Designing a minibinder for D,D-heptose 1,7-bisphosphate phosphatase

The target is D,D-heptose 1,7-bisphosphate phosphatase from Nitrososphaerota.

Target sequence: MKKAIFLDRDGVLNVKRNDYVKSEDELEIIPKIEKQLLRLVNAGYDLFILTNQSVINRGLISVEDESKINKKLLDFLTNHGVKISKIYICPHRPDENCLCRKPNIGMINQAVQEFEIDLTTSWFLGDSESDKEAATRAGCNFALVCNNLNIVVDQILTQI

Starting binder: MKKFGELLLEELEKEGLAGIDEPTYKELKKEVEKSKKKDDIKSLNKVDLIASKFLYKIKKKDEEKYKIARKLYDKALKEGGYKPKIYSIEQ

The predicted pose of the binder on its target:
């Protein structure tokens, strides 16, 4: 079974926007995340992005528009040697009562089934209470990303 | 055809895990019974939430039993036929 890093996108990999990231131009990648993520890859973690994107079901952008935004991020990370195994995107508004929007664990469950992940050796890196609650419910470790991903990566890598 | 909650209860009982935290297991059974009357996503979400609480209680007491319970949970979820609409991108 595999050890994984589950990554929130907004506020962890790109600058968080109150009015949603709606285009490639609005996706501001946080400096030096690629350096820190490469450390995790080199330590043998598989990386996954799990993102709530209600902007889709609110009708503000299409699934195709969201895909282009995430491909910009993916291309950037790939060009710096960081492999993301898969990006999972929940399109639902909170009022839709879906099973995938964090703090629900549907995106984690799908990743576990597809990649045979050991949650007890895996970490969720997020900036919100919904990320922390999803990690707790799923049974994986949680690290709060405040400003710098390096602090969290140091924490994870000293747990050996 | 049995749903996620019923399948999970059967698997947990077969493996002798129901007794690890009886109060939460009783809560889970109660919610599974309620979900039989309402076949909707909200009912399934509530069952899943309580199932997660039960698995958390197992993890706090015995991590090896949690790994077993997590496999049973994943099996029940897969066999229960629920497929949420999640978009994904892979390399």
């Amino acid at each position: 079974m595999k050890k994984a890093i589950f990554l929130d996108r907004d506020g962890v990999l790109n600058v968080k926007r109150n009015d949603y990231v709606k285009s490639e131009d609005e996706l501001e990648i946080i400096p030096k995340i690629e350096k820190q993520l490469l450390r995790l890859v080199n330590a043998g973690y598989d990386l996954f992005i799990l993102t709530n994107q209600s902007v889709i079901n609110r009708g503000l952008i299409s699934v195709e528009d969201e895909s282009k935004i995430n491909k910009k991020l993916l291309d950037f990370l790939t060009n710096h040697g960081v492999k993301i195994s898969k990006i999972y995107i929940c399109p639902h508004r909170p009022d839709e009562n879906c099973l995938c929007r964090k703090p629900n664990i549907g995106m984690i469950n799908q990743a576990v089934q597809e990649f045979e992940i050991d949650l007890t050796t895996s970490w969720f890196l997020g900036d919100s209470e919904s990320d922390k609650e999803a990690a707790t419910r799923a049974g994986c470790n949680f690290a709060l990303v405040c400003n710098n991903l390096n602090i969290v990566v140091d924490q994870i890598l000293t747990q050996i | 055809m049995k749903k996620f909650g019923e399948l999970l209860l059967e698997e947990l009982e077969k493996e002798g895990l129901a007794g690890i935290d009886e109060p939460t297991y009783k809560e889970l059974k109660k919610e599974v019974e309620k979900s039989k009357k309402k076949d909707d996503i909200k009912s399934l979400n509530k069952v899943d939430l309580i199932a997660s609480k039960f698995l958390y209680k197992i993890k706090k007491k015995d991590e090896e039993k949690y790994k077993i319970a997590r496999k049973l949970y994943d099996k029940a979820l897969k066999e229960g036929g629920y497929k949420p609409k999640i978009y994904s991108i892979e390399q």

Every structure and every effect on binding described here is a computational prediction, not a measurement.

Problem: The starting binder is the first reference for comparison. Does K53R, in its third helix, enhance predicted affinity?

Solution: No, affinity is comparable, and the reference stays. Both side chains are positively charged, and neither keeps steady contact with the target.

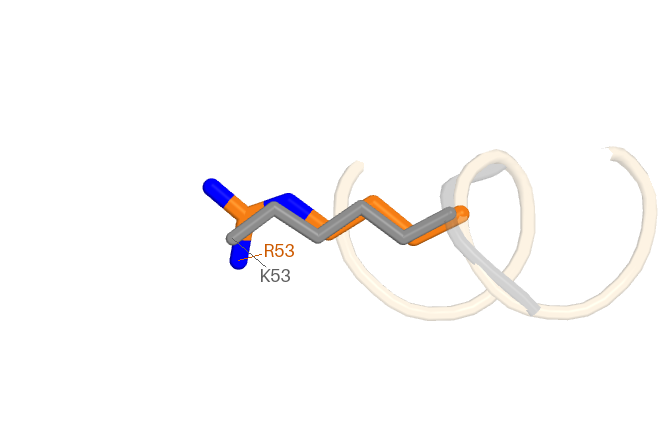
K53R, with no target residue near enough to draw; close-ups show the old side chain in gray, the new in orange and target residues in blue. In every panel, a dashed line is a polar contact in that particular model; the text counts only contacts that most of the models share.

Problem: What is the predicted verdict on S52F in helix 3 with K78F in helix 4?

Solution: Unfavorable: binding weakens, and the pair is dropped. Ser52 rests against target Arg137, whereas Phe52 meets target Asn109, Gln110 and Gln113 in a shifted pose. Binder Asn45 trades target Cys98 and Leu99 for Ile105 and Asn109. Position 78 loses its faint contact with target Gln113. Either ring could be responsible.

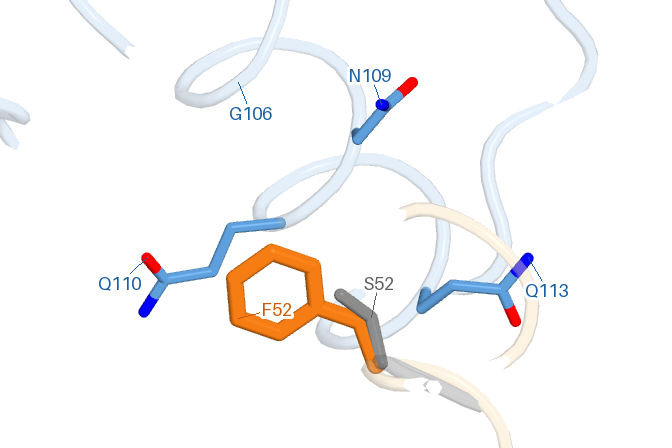
S52F near target Gly106, Asn109, Gln110 and Gln113, with the old binder laid onto the new pose.

Problem: Does a design with S52P in helix 3 and Y82H in the loop after helix 4 lose predicted affinity?

Solution: Yes, a great deal, so it is discarded. In the reference, Ser52 contacts target Arg137 and Tyr82 contacts target Leu99, but this design cannot be placed reliably. Proline may disrupt the helix, and histidine may be a poorer partner for leucine.

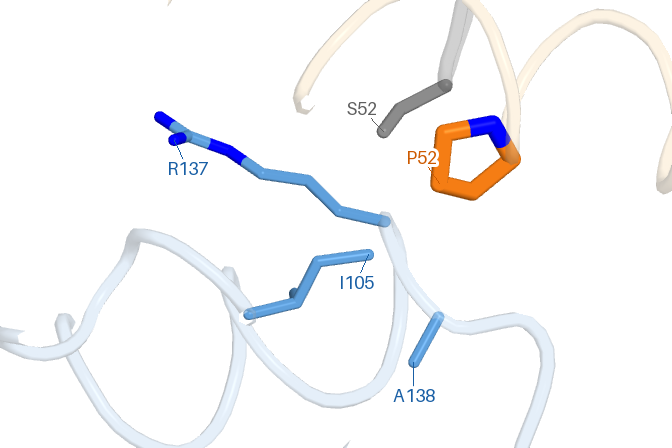
S52P with target Ile105, Arg137 and Ala138.

Problem: Is L77F, in helix 4, predicted to strengthen or weaken binding?

Solution: To weaken it, so leucine stays. Leu77 sits against target Asn109, while Phe77 only grazes that residue and target Leu99. A flat, rigid ring seems to fit less well than a branched chain.

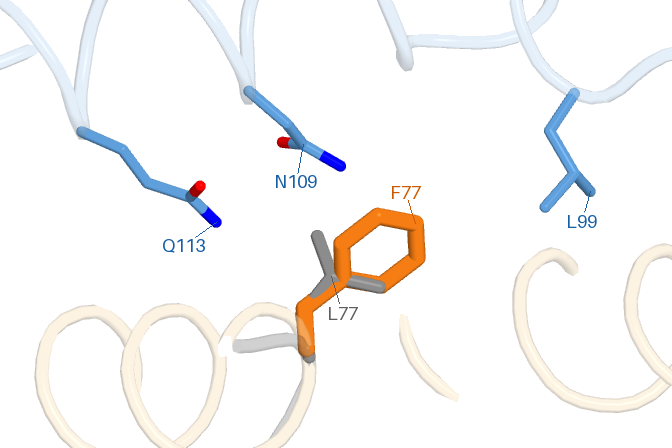
L77F with target Leu99, Asn109 and Gln113.

Problem: Say whether L49R in helix 3, with S88F in the binder's strand, raises predicted binding.

Solution: It doesn't; it lowers it sharply, and neither is kept. Leu49 lies against target Arg137. Arg49 hydrogen-bonds to target Asn104 but brings a positive charge close to Arg137, which may repel it. Phe88 retains serine's contact with target Lys86 but not Tyr88, and binder Gln91 leaves target Leu74. The damage could come from either site.

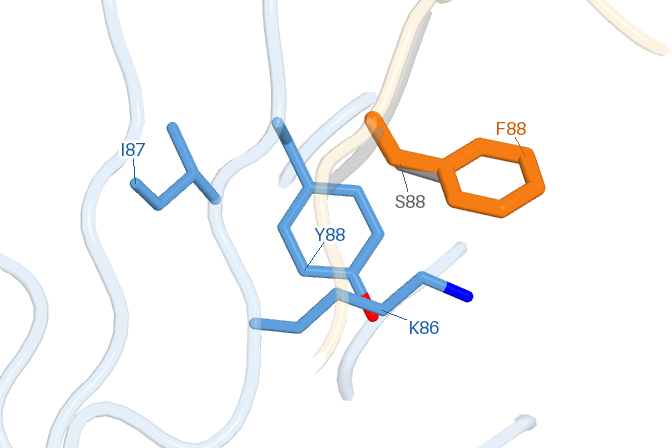
S88F with target Lys86, Ile87 and Tyr88.

Problem: Would D48W, in helix 3, help or hurt the modelled interaction?

Solution: It hurts badly and is rejected. Asp48 only brushes target Ile105 and Arg137, and with Trp48 no dependable binding arrangement emerges. Light contact evidently need not mean room for a large ring, though the lost negative charge near arginine may also matter.

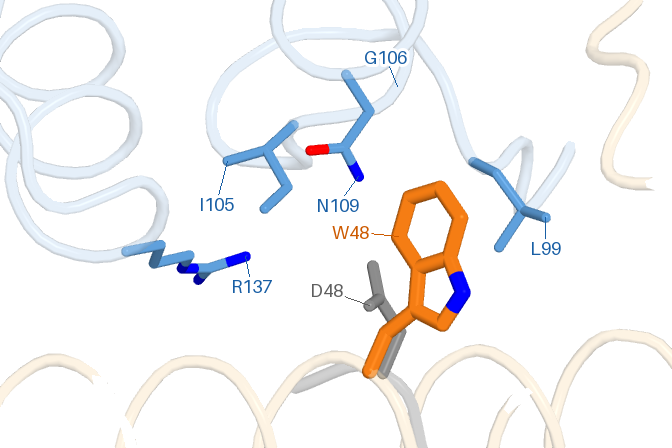
D48W with target Leu99, Ile105, Gly106, Asn109 and Arg137.

Problem: Do N45Q in helix 3 and Y66L in helix 4 enhance predicted affinity over the reference?

Solution: No, it is greatly diminished, and the reference stands. Gln45 preserves asparagine's hydrogen bond to the backbone of target Cys98 but contacts target Asn97 instead of Leu99. Leu66 still meets target Thr120 but, lacking tyrosine's hydroxyl, loses the hydrogen bond to the backbone of target Ala138. Either loss might outweigh binder Tyr73's new contact with target Ile105.

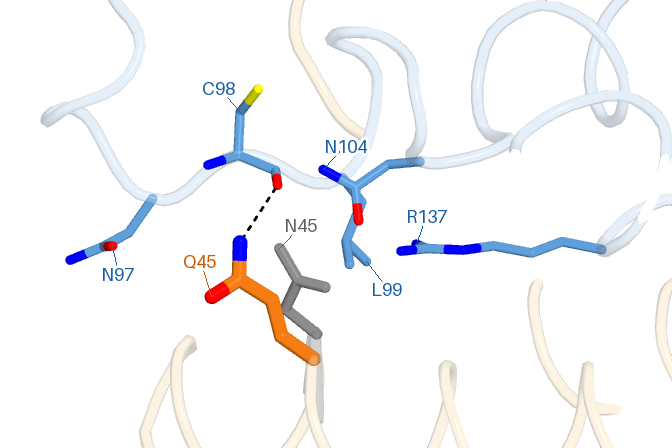
N45Q with target Asn97, Cys98, Leu99, Asn104 and Arg137.

Problem: What is the predicted verdict on S52W in helix 3 with D74I in helix 4?

Solution: Strongly unfavorable, so both are dropped. Ser52 contacts target Arg137, and Asp74 skims target Asn109, Val112 and Gln113; after substitution, the binder's placement is uncertain. Every replacement of Ser52 so far accompanies a loss, suggesting that a small, helix-compatible residue suits it, but each comes with a second substitution.

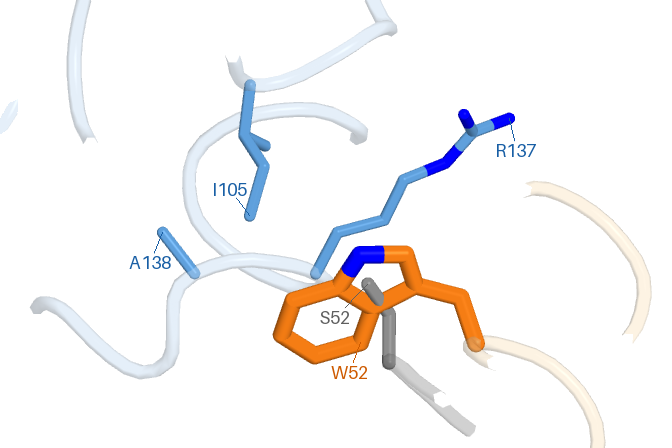
S52W with target Ile105, Arg137 and Ala138.

Problem: Does L77H, in helix 4, lose predicted affinity?

Solution: Yes, and leucine again stays. His77 exchanges leucine's firm contact with target Asn109 for glancing ones with Asn109 and Gln113. Binder Pro84 gains target Leu99, while binder Ser88 loses target Tyr88. Polar and nonpolar rings both fall short, which points to shape.

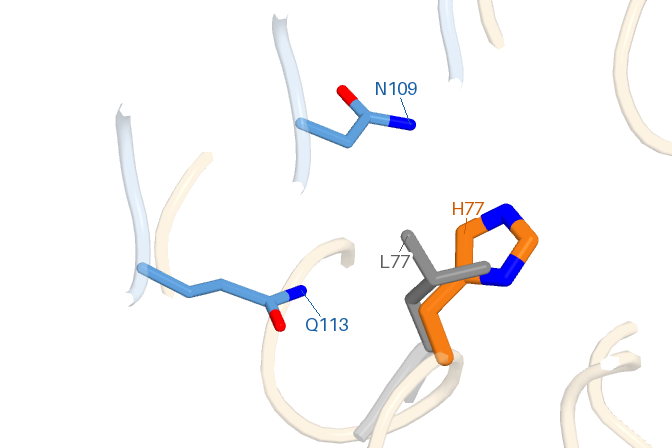
L77H with target Asn109 and Gln113.

Problem: Is Q91W, at the binder's C-terminus, predicted to strengthen or weaken binding?

Solution: To weaken it, so it is not kept. Trp91 retains glutamine's contact with target Leu74 and adds target Ile84, but gives up the hydrogen bond to target Thr78. Binder Lys59 also loses its bond to the backbone of target Gly139, and binder Ser88 leaves target Tyr88. The added hydrophobic contact apparently does not repay these losses.

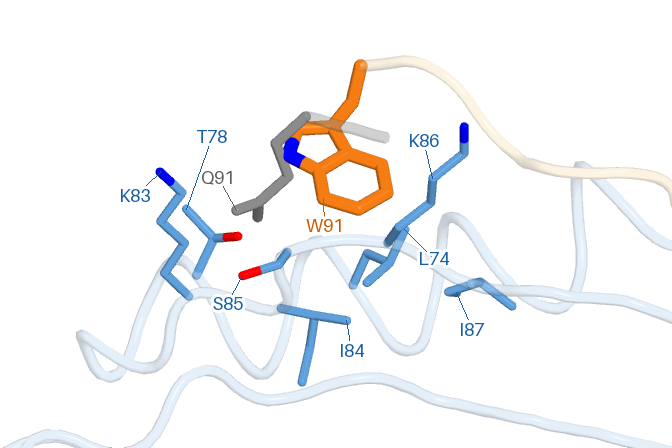
Q91W with nearby target residues, including Leu74, Thr78 and Ile84.

Problem: Say whether G80A, in helix 4, raises predicted binding.

Solution: It does, and this design becomes the reference. Neither residue steadily touches the target. Elsewhere, binder Ile41 gains target Cys98 and binder Ser88 loses target Tyr88, which hardly explains the gain. Alanine favors helices more than glycine does, so it may steady the binder.

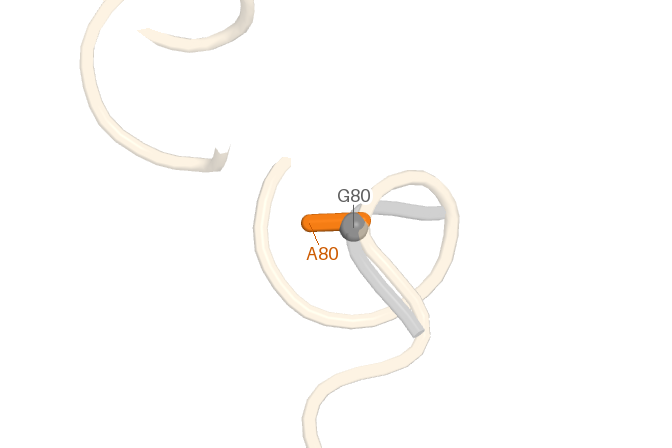
G80A, with no target residue near enough to draw.

Problem: Would E11Y, in helix 1, help or hurt the modelled interaction?

Solution: Neither, really, so the G80A reference stands. Neither glutamate nor tyrosine makes lasting contact with the target, which probably explains the indifference.

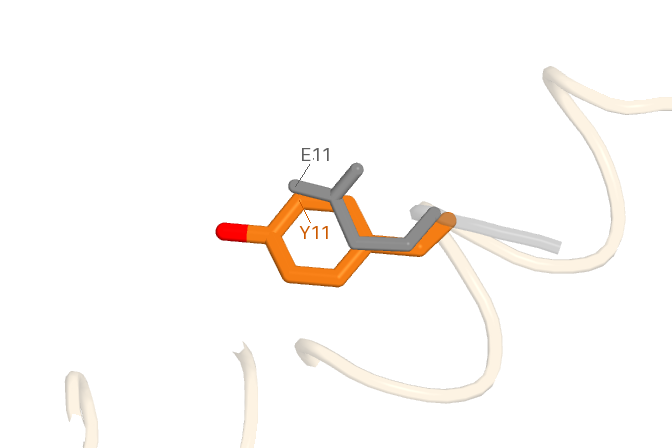
E11Y, with no target residue near enough to draw.

Problem: Do L49A in helix 3 and S88G in the strand enhance predicted affinity?

Solution: Yes, and both join G80A in the new reference. Leu49's contact with target Arg137 gives way to Ala49 lightly touching target Ile105 and Asn109. Where Ser88 rests on target Lys86, Gly88 only grazes Lys86 and Ile87. The pose shifts: binder Ile41 leaves target Asn97, Cys98 and Leu99, while binder Lys42 forms a salt bridge with target Glu133 and lies against Arg137. Binder Asn45 gains a hydrogen bond to target Asn104. Smaller side chains may permit this seating, but neither substitution can be credited alone.

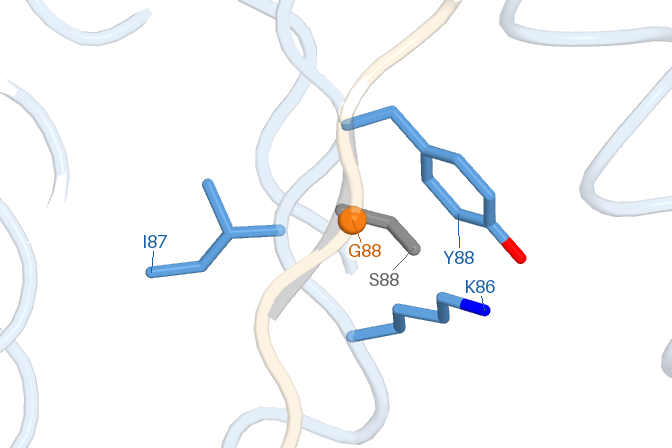
S88G with target Lys86, Ile87 and Tyr88.

Problem: What is the predicted verdict on Y56F, in helix 3?

Solution: Indifferent: no real change, so tyrosine stays. In the new pose, both rings lie along target Gln113, Glu114, Phe115 and Glu116, suggesting that the hydroxyl adds little.

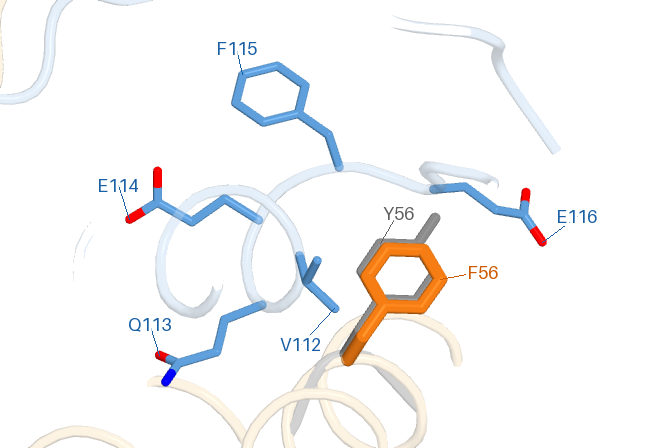
Y56F with target Val112, Gln113, Glu114, Phe115 and Glu116.

Problem: Does L77F, in helix 4 of the current reference, lose predicted affinity?

Solution: Yes, heavily, and it is rejected. Leu77 now contacts target Leu99, as does Phe77. Binder Tyr73 gains target Gln113, while binder Tyr82 loses target Cys98. The ring may unsettle neighboring packing, though these contacts do not fully explain so large a drop.

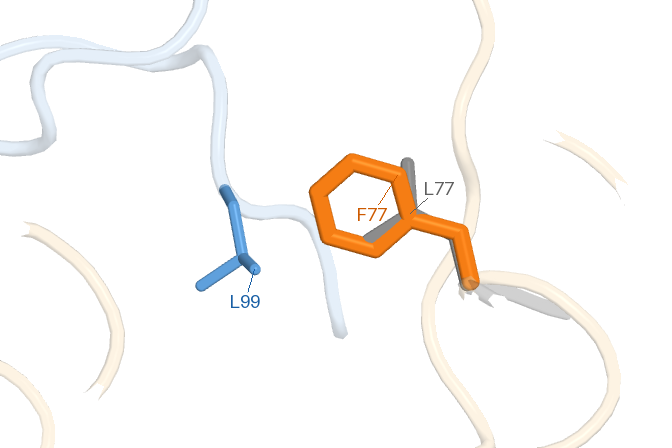
L77F with target Leu99.

The best design carries L49A, G80A and S88G. It has a confidently modelled interface and is predicted to bind far better than the start.

Final binder: MKKFGELLLEELEKEGLAGIDEPTYKELKKEVEKSKKKDDIKSLNKVDAIASKFLYKIKKKDEEKYKIARKLYDKALKEAGYKPKIYGIEQ

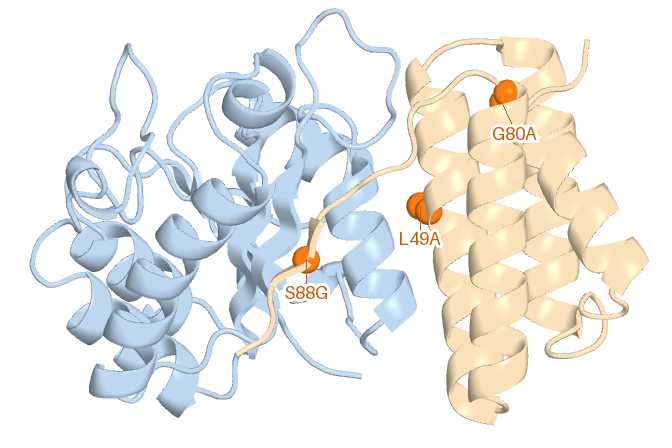
The final complex, with the target pale blue, the binder pale orange and side chains that differ from the start as orange spheres.

The predictions favor a binder that pairs a strand with the target and covers the adjoining loop and helices. Binder Tyr87 and Ile89 form backbone hydrogen bonds with target Ile89 and Ile87, respectively, and supply large hydrophobic side chains. Binder Ile86 nestles against target Tyr88, Cys100 and Met107, while binder Leu44, Leu77 and Tyr82 gather around target Leu99. Many of these positions are never varied, so their value is inferred from the structure.

Helix 3 needs mostly polar partners for the target: binder Lys42 for Glu133, Asn45 for Asn104 and Arg137, Asp48 for Asn109, Ser52 for Asn109 and Gln113, and Lys60 for Glu116. Either tyrosine or phenylalanine serves at binder position 56.

The predictions also favor leucine at binder position 77, alanine at 80, and small residues at 49 and 88 together. They argue against tryptophan at 48 or 91 and rings at 77. Less certainly, because these come from paired substitutions, they discourage bulk or proline at 52, arginine at 49 and phenylalanine at 88.